Design review of a minibinder against a Mesorhizobium WD40 protein

The binder covered a surface made mostly of two beta strands and the loops beside them, with exposed backbone running alongside nonpolar side chains. This surface belongs to the anaphase-promoting complex subunit 4 WD40 domain-containing protein from Mesorhizobium, and the sequence used may be a single domain of it. All structures and outcomes here came from computational prediction, and real binding may differ.

Target sequence: MAAPTSSPGFHRPVRTVCWSQPANALFASGAFRIAGWSMTAPPFDGETSGALETGRAGLVLVEAVAAHPEKRLIAAGYANGRITIAQIGARDELLVRPLGSAVTALAWSGDGRHLAMGSVDGTAAIVTFPAQMFK

Starting binder, 70 residues: MRRRRRYISKEELKRLLRENPGKFILVIELPPDDKVKVTPITYYREDGIEDADEIIAELTKSELKEILSQ

Backbone model:
Amino acid sequence: MAAPTSSPGFHRPVRTVCWSQPANALFASGAFRIAGWSMTAPPFDGETSGALETGRAGLVLVEAVAAHPEKRLIAAGYANGRITIAQIGARDELLVRPLGSAVTALAWSGDGRHLAMGSVDGTAAIVTFPAQMFK
Amino acid sequence: MRRRRRYISKEELKRLLRENPGKFILVIELPPDDKVKVTPITYYREDGIEDADEIIAELTKSELKEILSQ
Repeated sequence: MAAPTSSPGFHRPVRTVCWSQPANALFASGAFRIAGWSMTAPPFDGETSGALETGRAGLVLVEAVAAHPEKRLIAAGYANGRITIAQIGARDELLVRPLGSAVTALAWSGDGRHLAMGSVDGTAAIVTFPAQMFK
Repeated sequence: MRRRRRYISKEELKRLLRENPGKFILVIELPPDDKVKVTPITYYREDGIEDADEIIAELTKSELKEILSQ
């Protein structure tokens, strides 16, 4: 499946997209927030109608997104190395801090317990979550 | 206020995880060499910074495998 086109008005092309099956929603990197859209009410006008309030807008670019395979959760990796977890539709982000270099890739393990990440400096990392955290 | 860094041994990390089940997210950095940096963290809200020490264990890959196998 082809990646969405880049969005040059955000200083960066879109680098990652992901689909959340539990939320029926698409998410994308490339903005100063986690950018998500519900396919139950997709955007149809110039405003971001159907846009999901996931996380908060800030001053640091989101470089990577990854949707949890089972839960209504999204992981975001930032240009400053922060990684956060947010419930889809909720503004609070849980900071699961790792690295200083920009996050370029995120991927959940199939069981949803591990989040793999890559960064611009060549560091790879795994974030391992306790099973109780998502109950 | 800046968080202090506290470096711990493999054995101290094992004890910390055993005594605090379900409390820690493990951030496991795998740089290009053989050193591994494991940072057990608690999560905190975006609107605040926890005033707690940053805990760091520097392990070999074999020591990491031992930690993850328990």

In the starting model, the binder's second strand paired with the target, with Leu26, Ile28 and Leu30 forming backbone hydrogen bonds to target Thr128, Ile126 and Ala124, respectively. Its third strand ran along target residues Glu93 to Val96. Every mutation was in the binder, and each design was made from the best so far, called the incumbent.

The first design combined Phe24Leu, in a loop grazing target Thr128 and Pro130, with Ile28Ser, at the backbone link to target Ile126. It underperformed the start by a wide margin in silico, and the binder could not be placed reliably. Serine may have destabilized the pairing strand, but either mutation could have been responsible.

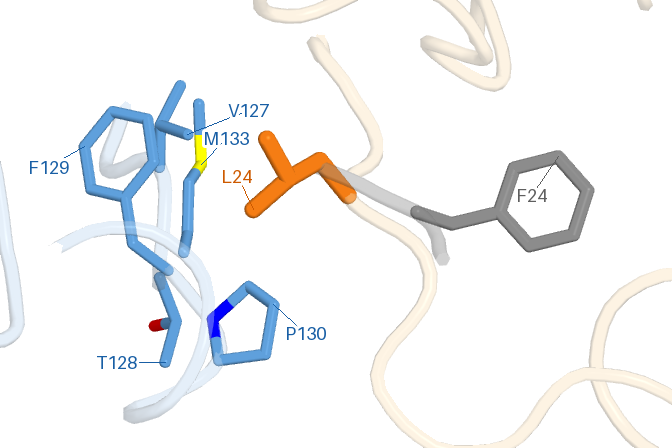
Phe24Leu is shown with target Val127 through Pro130 and Met133, with the old side chain gray, the new one orange and target residues blue. Each close-up shows one of several predicted models, with close polar atoms joined by dashes; some don't hold up in repeat predictions, and the text doesn't count them.

Leu26Gln altered the residue paired with target Thr128, while Arg45Ser replaced one that brushed target Glu93. Together they were predicted to be strongly deleterious. No dependable binding arrangement emerged, leaving no contacts to separate the effect of losing a nonpolar side chain from that of losing a charge.

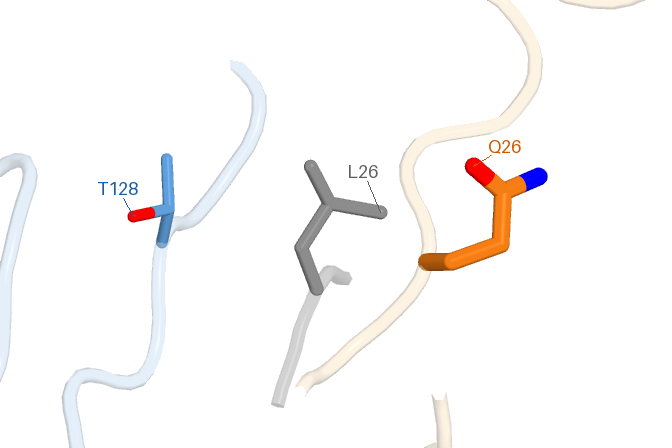
Leu26Gln is overlaid on the earlier design's pose beside target Thr128.

Pro31Tyr changed a loop residue just past the second strand that had no consistent target contact. The design far outperformed the start in silico and became the incumbent. Tyr31 rested against target Thr123, and binder Glu29 gained a salt bridge to target Arg97. The ring probably extended the contact surface, and removing proline may have let the nearby backbone settle more favorably.

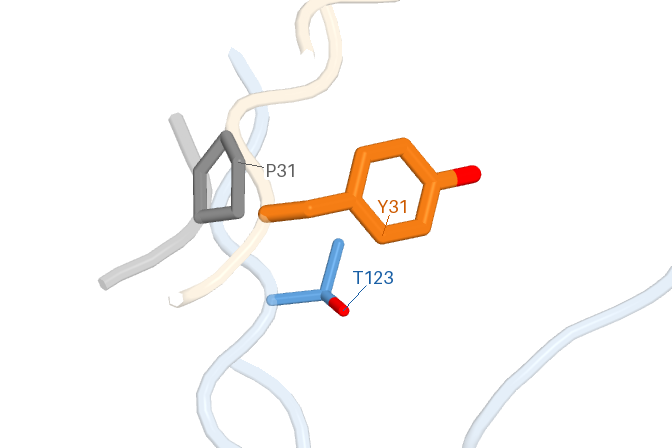
Pro31Tyr is shown with target Thr123.

Next came Leu26Met, opposite target Thr128, and Glu29Ile, at the salt bridge to target Arg97. This pair underperformed badly in silico. Met26 preserved the backbone bond, whereas Ile29 only skimmed target Thr123, Ala124 and Ala125. Loss of the charge pair was a plausible cause, although methionine could also have contributed.

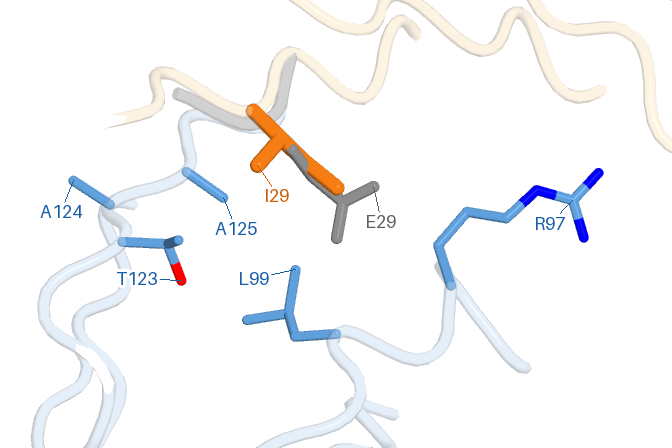
Glu29Ile appears with target Arg97, Leu99 and Thr123 through Ala125.

Glu50Leu and Asp51Tyr replaced two acidic residues on the fourth strand, neither in sustained contact with the target. The combination was predicted to be highly beneficial, and both were carried forward. The new residues also stayed off the interface. Elsewhere, binder Arg3 gained contact with target Leu95, and binder Tyr43 lay against target Leu94 and hydrogen-bonded to the Leu95 backbone. Binder Val27 and Tyr43 lost contact with target Val96 and Met133, respectively. The benefit was presumably indirect, through the binder's fold or charge, and could not be assigned to either mutation.

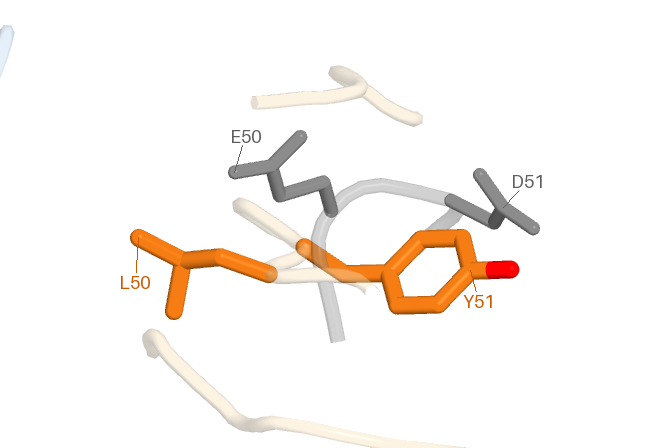
Glu50Leu and Asp51Tyr are shown, with no target residue near enough to draw.

Glu29Phe, on its own, put an aromatic ring in place of the acidic partner of target Arg97. The prediction was strongly deleterious. Phe29 lay against target Arg97 and Ala125 but could form no salt bridge, suggesting that packing here was a poor substitute for complementary charge.

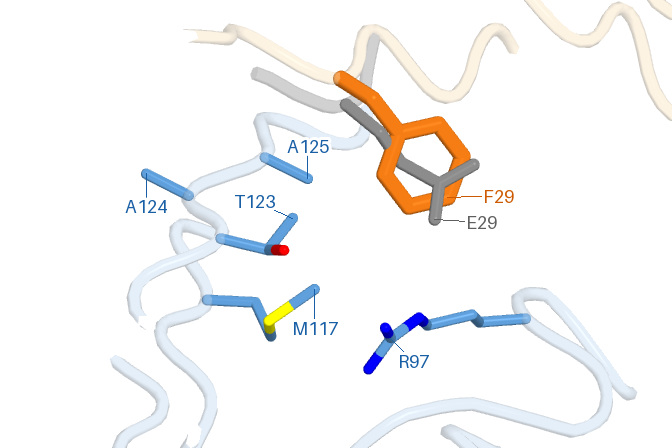
Glu29Phe is drawn among target Arg97, Met117 and Thr123 through Ala125.

Leu26Val shortened the side chain at the backbone link to target Thr128. It was predicted to be neutral, and the incumbent kept its leucine. The hydrogen bond persisted, probably because it needed only main-chain atoms and valine is well suited to a strand.

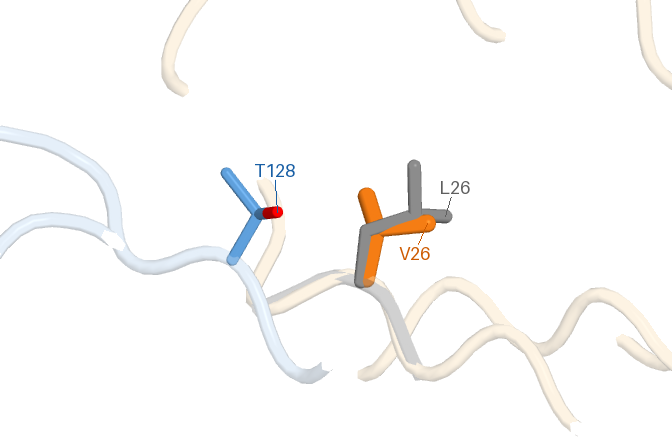
Leu26Val is shown beside target Thr128.

Val27Arg introduced a long, charged side chain where valine had nestled against target Val127. In silico, it greatly underperformed the incumbent. Arg27 still touched that valine, reached target Arg97 and Pro98, and hydrogen-bonded to the backbone of target Val96. The cost of placing a positive charge in a nonpolar patch, beside another arginine, likely outweighed the added contacts.

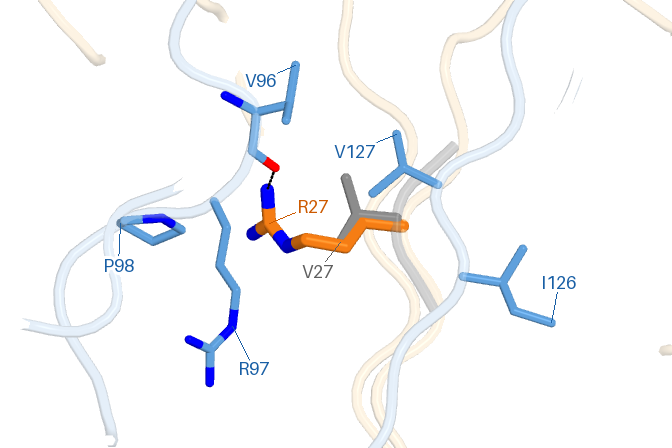
Val27Arg appears with target Val96 through Pro98, Ile126 and Val127.

Leu30Val changed the backbone partner of target Ala124, and Tyr43Ile replaced the ring that touched target Leu94 and bonded to Leu95. The predicted effect was neutral, and neither was adopted. Val30 maintained the pairing, while Ile43 kept the Leu94 contact without the hydrogen bond. Unless the mutations offset each other, nonpolar bulk seemed to matter more at position 43 than the hydroxyl.

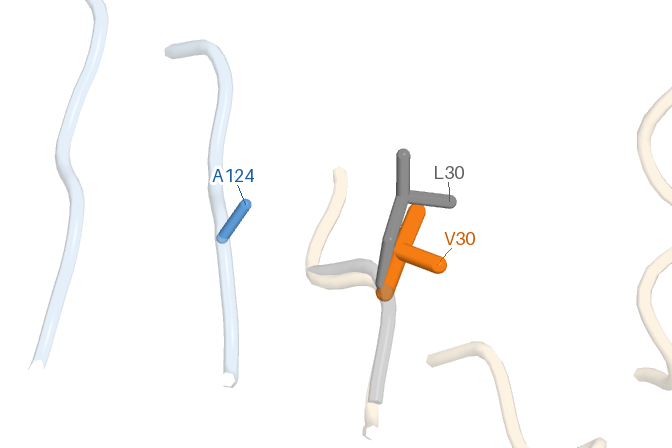
Leu30Val is drawn next to target Ala124.

Phe24Leu was then tried alone, at the loop position lightly touching target Thr128 and Pro130. It was predicted to be strongly deleterious. Leucine made the same faint contacts, and binder Met1 gained one with target Leu95, so the interface did not explain the decline. Phenylalanine may have supported the binder's own structure.

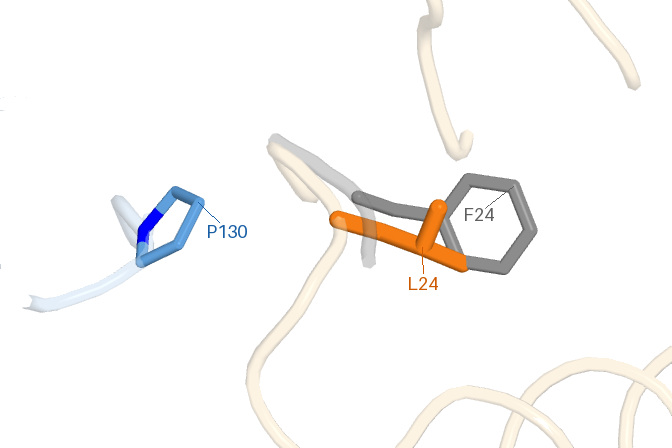
Phe24Leu is shown near target Pro130.

In the same loop, Gly22Ile replaced a glycine whose backbone bonded to target Gln132, and Phe24Thr removed the ring near target Thr128 and Pro130. The design underperformed severely in silico. Thr24 retained the glancing contacts, but Ile22 had no lasting partner, and binder Arg3 and Tyr43 lost their interactions with target Leu95. Two beta-branched residues may have distorted the loop.

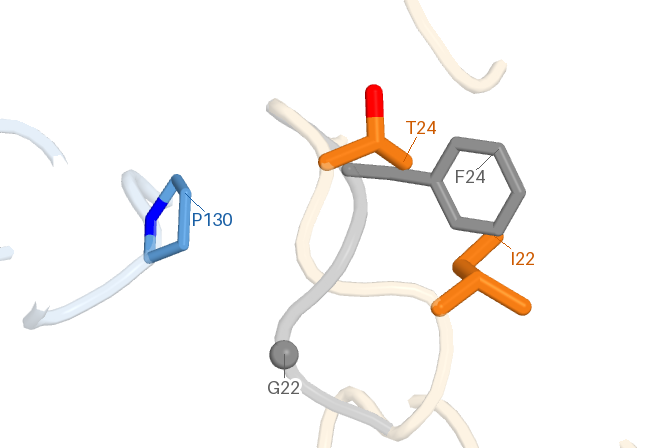
Phe24Thr and Gly22Ile appear with target Pro130.

Another design joined Phe24Trp, near target Pro130, with Glu29Arg, at the bridge to target Arg97, and Tyr43Ile, beside target Leu94 and Leu95. The set was predicted to be highly deleterious. The binder shifted: Trp24 remained peripheral, Arg29 sat near the like charge of target Arg97, and Ile43 met target Met133. Binder Arg3, Tyr31 and Pro32 lost their packing against target Leu95, Thr123 and Gly122. Repulsion was a likely contributor, though it was not isolated.

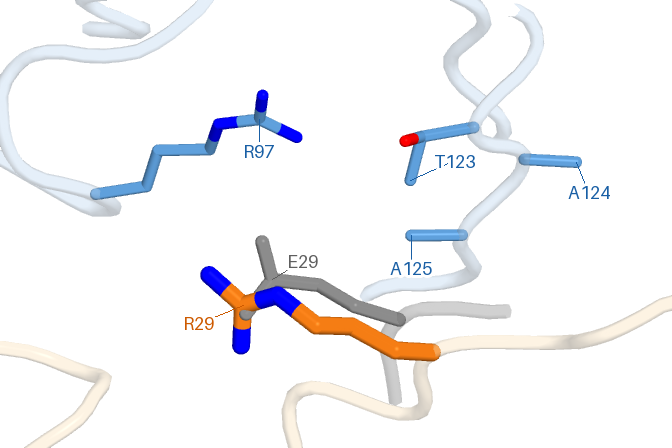
Glu29Arg is shown with target Arg97 and Thr123 through Ala125.

Tyr43Ser left a small polar side chain where tyrosine had engaged target Leu94 and the Leu95 backbone. It underperformed by a large margin in silico. Serine scarcely reached Leu94, and binder Arg3 came away from target Leu95. Set against the neutral design containing isoleucine, this pointed to a need for hydrophobic bulk.

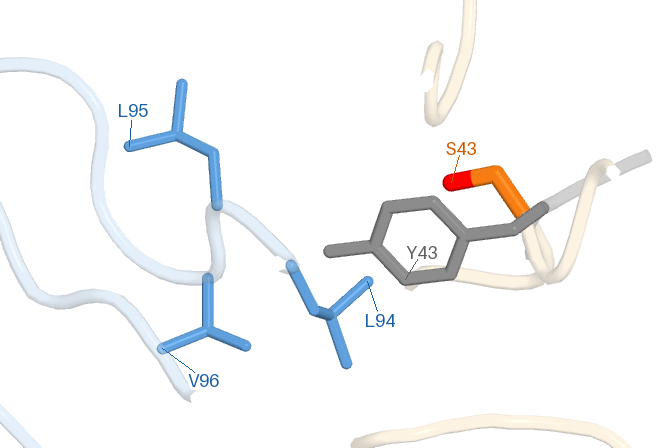
Tyr43Ser is drawn alongside target Leu94, Leu95 and Val96.

Arg5Glu and Glu54Asp changed two residues at the fringe of target Pro98, and Leu26Ala trimmed the partner of target Thr128. The predicted result was strongly deleterious. Glu5 and Asp54 made no regular target contact, while Ala26 kept its backbone bond. Alanine's weaker strand preference or the charge reversal might have been responsible, but the contacts did not settle it.

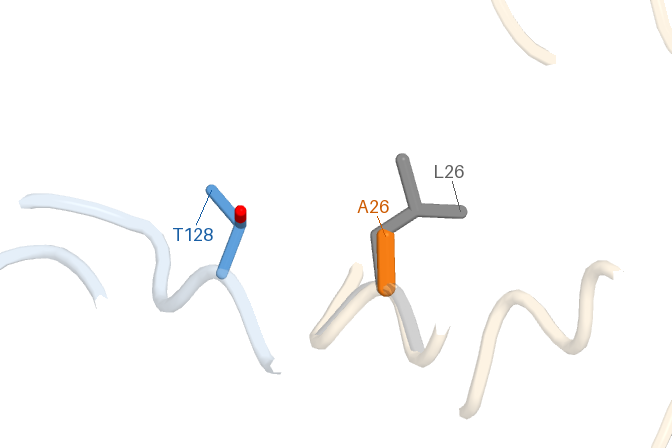
Leu26Ala appears beside target Thr128.

Arg3Leu, at the first strand's contact with target Leu95, was paired with Leu26Val, opposite target Thr128. This design was predicted to be neutral and was not retained. Leu3 lay against target Pro98 instead, as did binder Glu54, and Val26 held the pairing. The new contacts may have compensated for the old one.

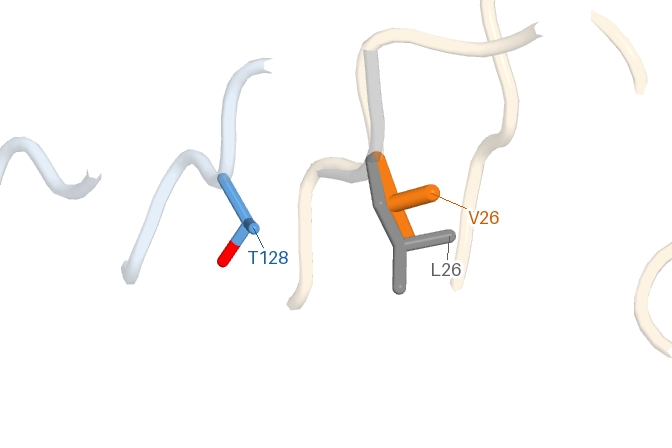
Leu26Val is drawn with target Thr128.

Met1Lys altered the terminus that brushed target Glu93, Leu94 and Leu95, and Leu30Ser changed the partner of target Ala124. The pair underperformed the incumbent in silico. Lys1 only grazed Glu93, Ser30 kept the backbone bond, and binder Glu29 gained contact with target Ala125. These contacts gave no clear cause, though serine may have supported the strand less well than leucine or valine.

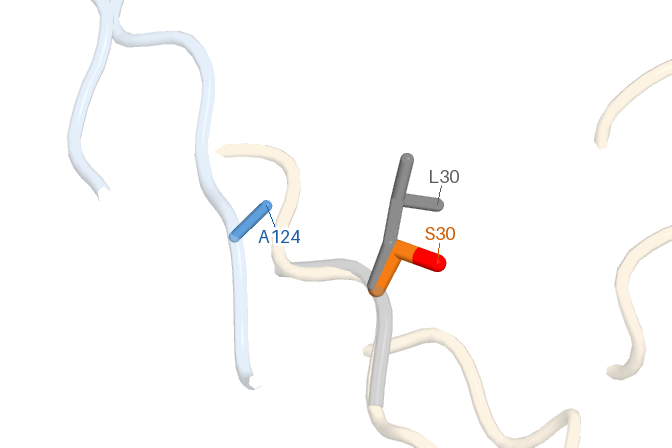
Leu30Ser is shown next to target Ala124.

Met1Glu changed that same loosely touching terminus, together with Ile25Val, against target Phe129 and Met133, and Ile67Val, in the second helix and off the interface. The design outperformed the incumbent in silico and replaced it. Val25 kept both partners, Glu1 brushed target Leu95, and Val67 made no stable contact. Binder Tyr43 regained target Met133, while binder Ile41 lost target Val96. Subtle repacking may have helped, but no single mutation could be credited.

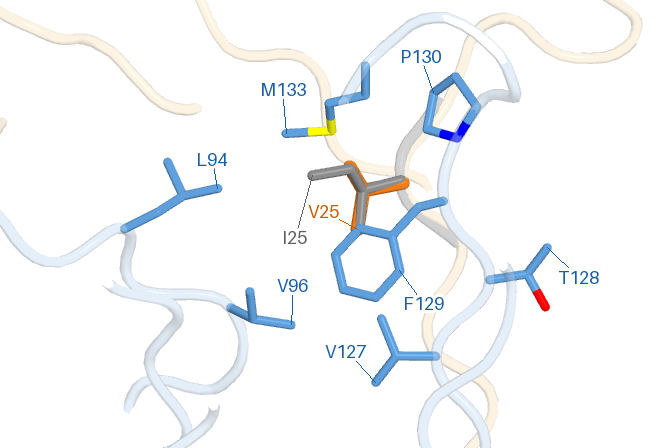
Ile25Val appears with target Leu94, Val96, Val127 through Pro130 and Met133.

Tyr43Ala removed the ring that now touched target Leu94 and Met133 and bonded to the Leu95 backbone. It was predicted to be strongly deleterious. Alanine hardly reached either side chain, and the binder moved. Although binder Ile28 gained packing with target Ile126, binder Arg3 lost its hold on target Leu95, and binder Val27 left target Val127. A large residue at position 43 apparently helped seat the wider interface.

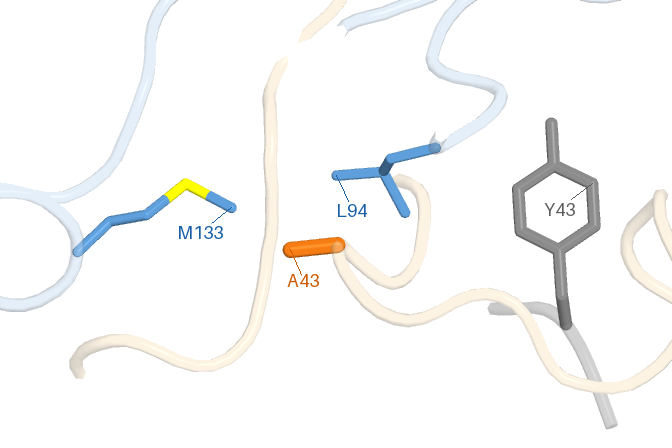
Tyr43Ala is shown with target Leu94 and Met133, with the old binder overlaid on the new pose.

The best design carried Pro31Tyr, Glu50Leu, Asp51Tyr, Met1Glu, Ile25Val and Ile67Val. It far outperformed the start in silico, and its interface was predicted with confidence.

Final binder: ERRRRRYISKEELKRLLRENPGKFVLVIELYPDDKVKVTPITYYREDGILYADEIIAELTKSELKEVLSQ

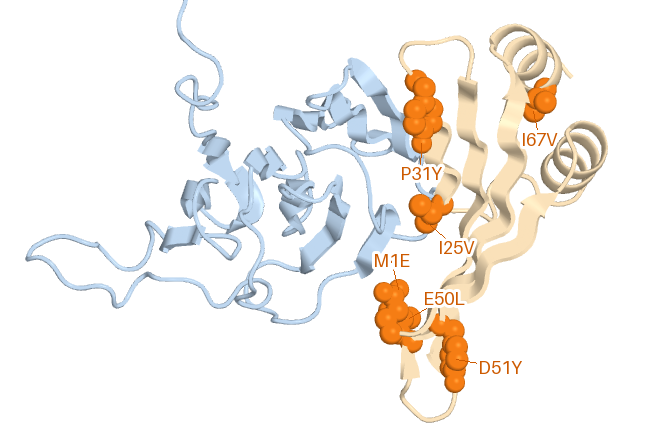
The final complex is shown with the target pale blue, the binder pale orange and side chains that differ from the start as orange spheres.

The predictions favored a binder whose positions 26, 28 and 30 paired through their backbone with target Thr128, Ile126 and Ala124. Branched nonpolar residues suited that strand, with valine tolerated at 26 and 30. Around it, they favored compact hydrophobic residues at 25 and 27 against target Phe129, Met133 and Val127, glutamate at 29 facing target Arg97, tyrosine at 31 against target Thr123, and hydrophobic bulk at 43 over target Leu94. Binder Phe24 and the Leu50 and Tyr51 pair were also preferred, for reasons that direct contacts did not reveal.

They disfavored designs that removed or reversed the charge at 29, put arginine at 27, shrank 43 to serine or alanine, or replaced Phe24. Polar or very small residues in the pairing strand also merited caution, although they were only tried alongside other mutations.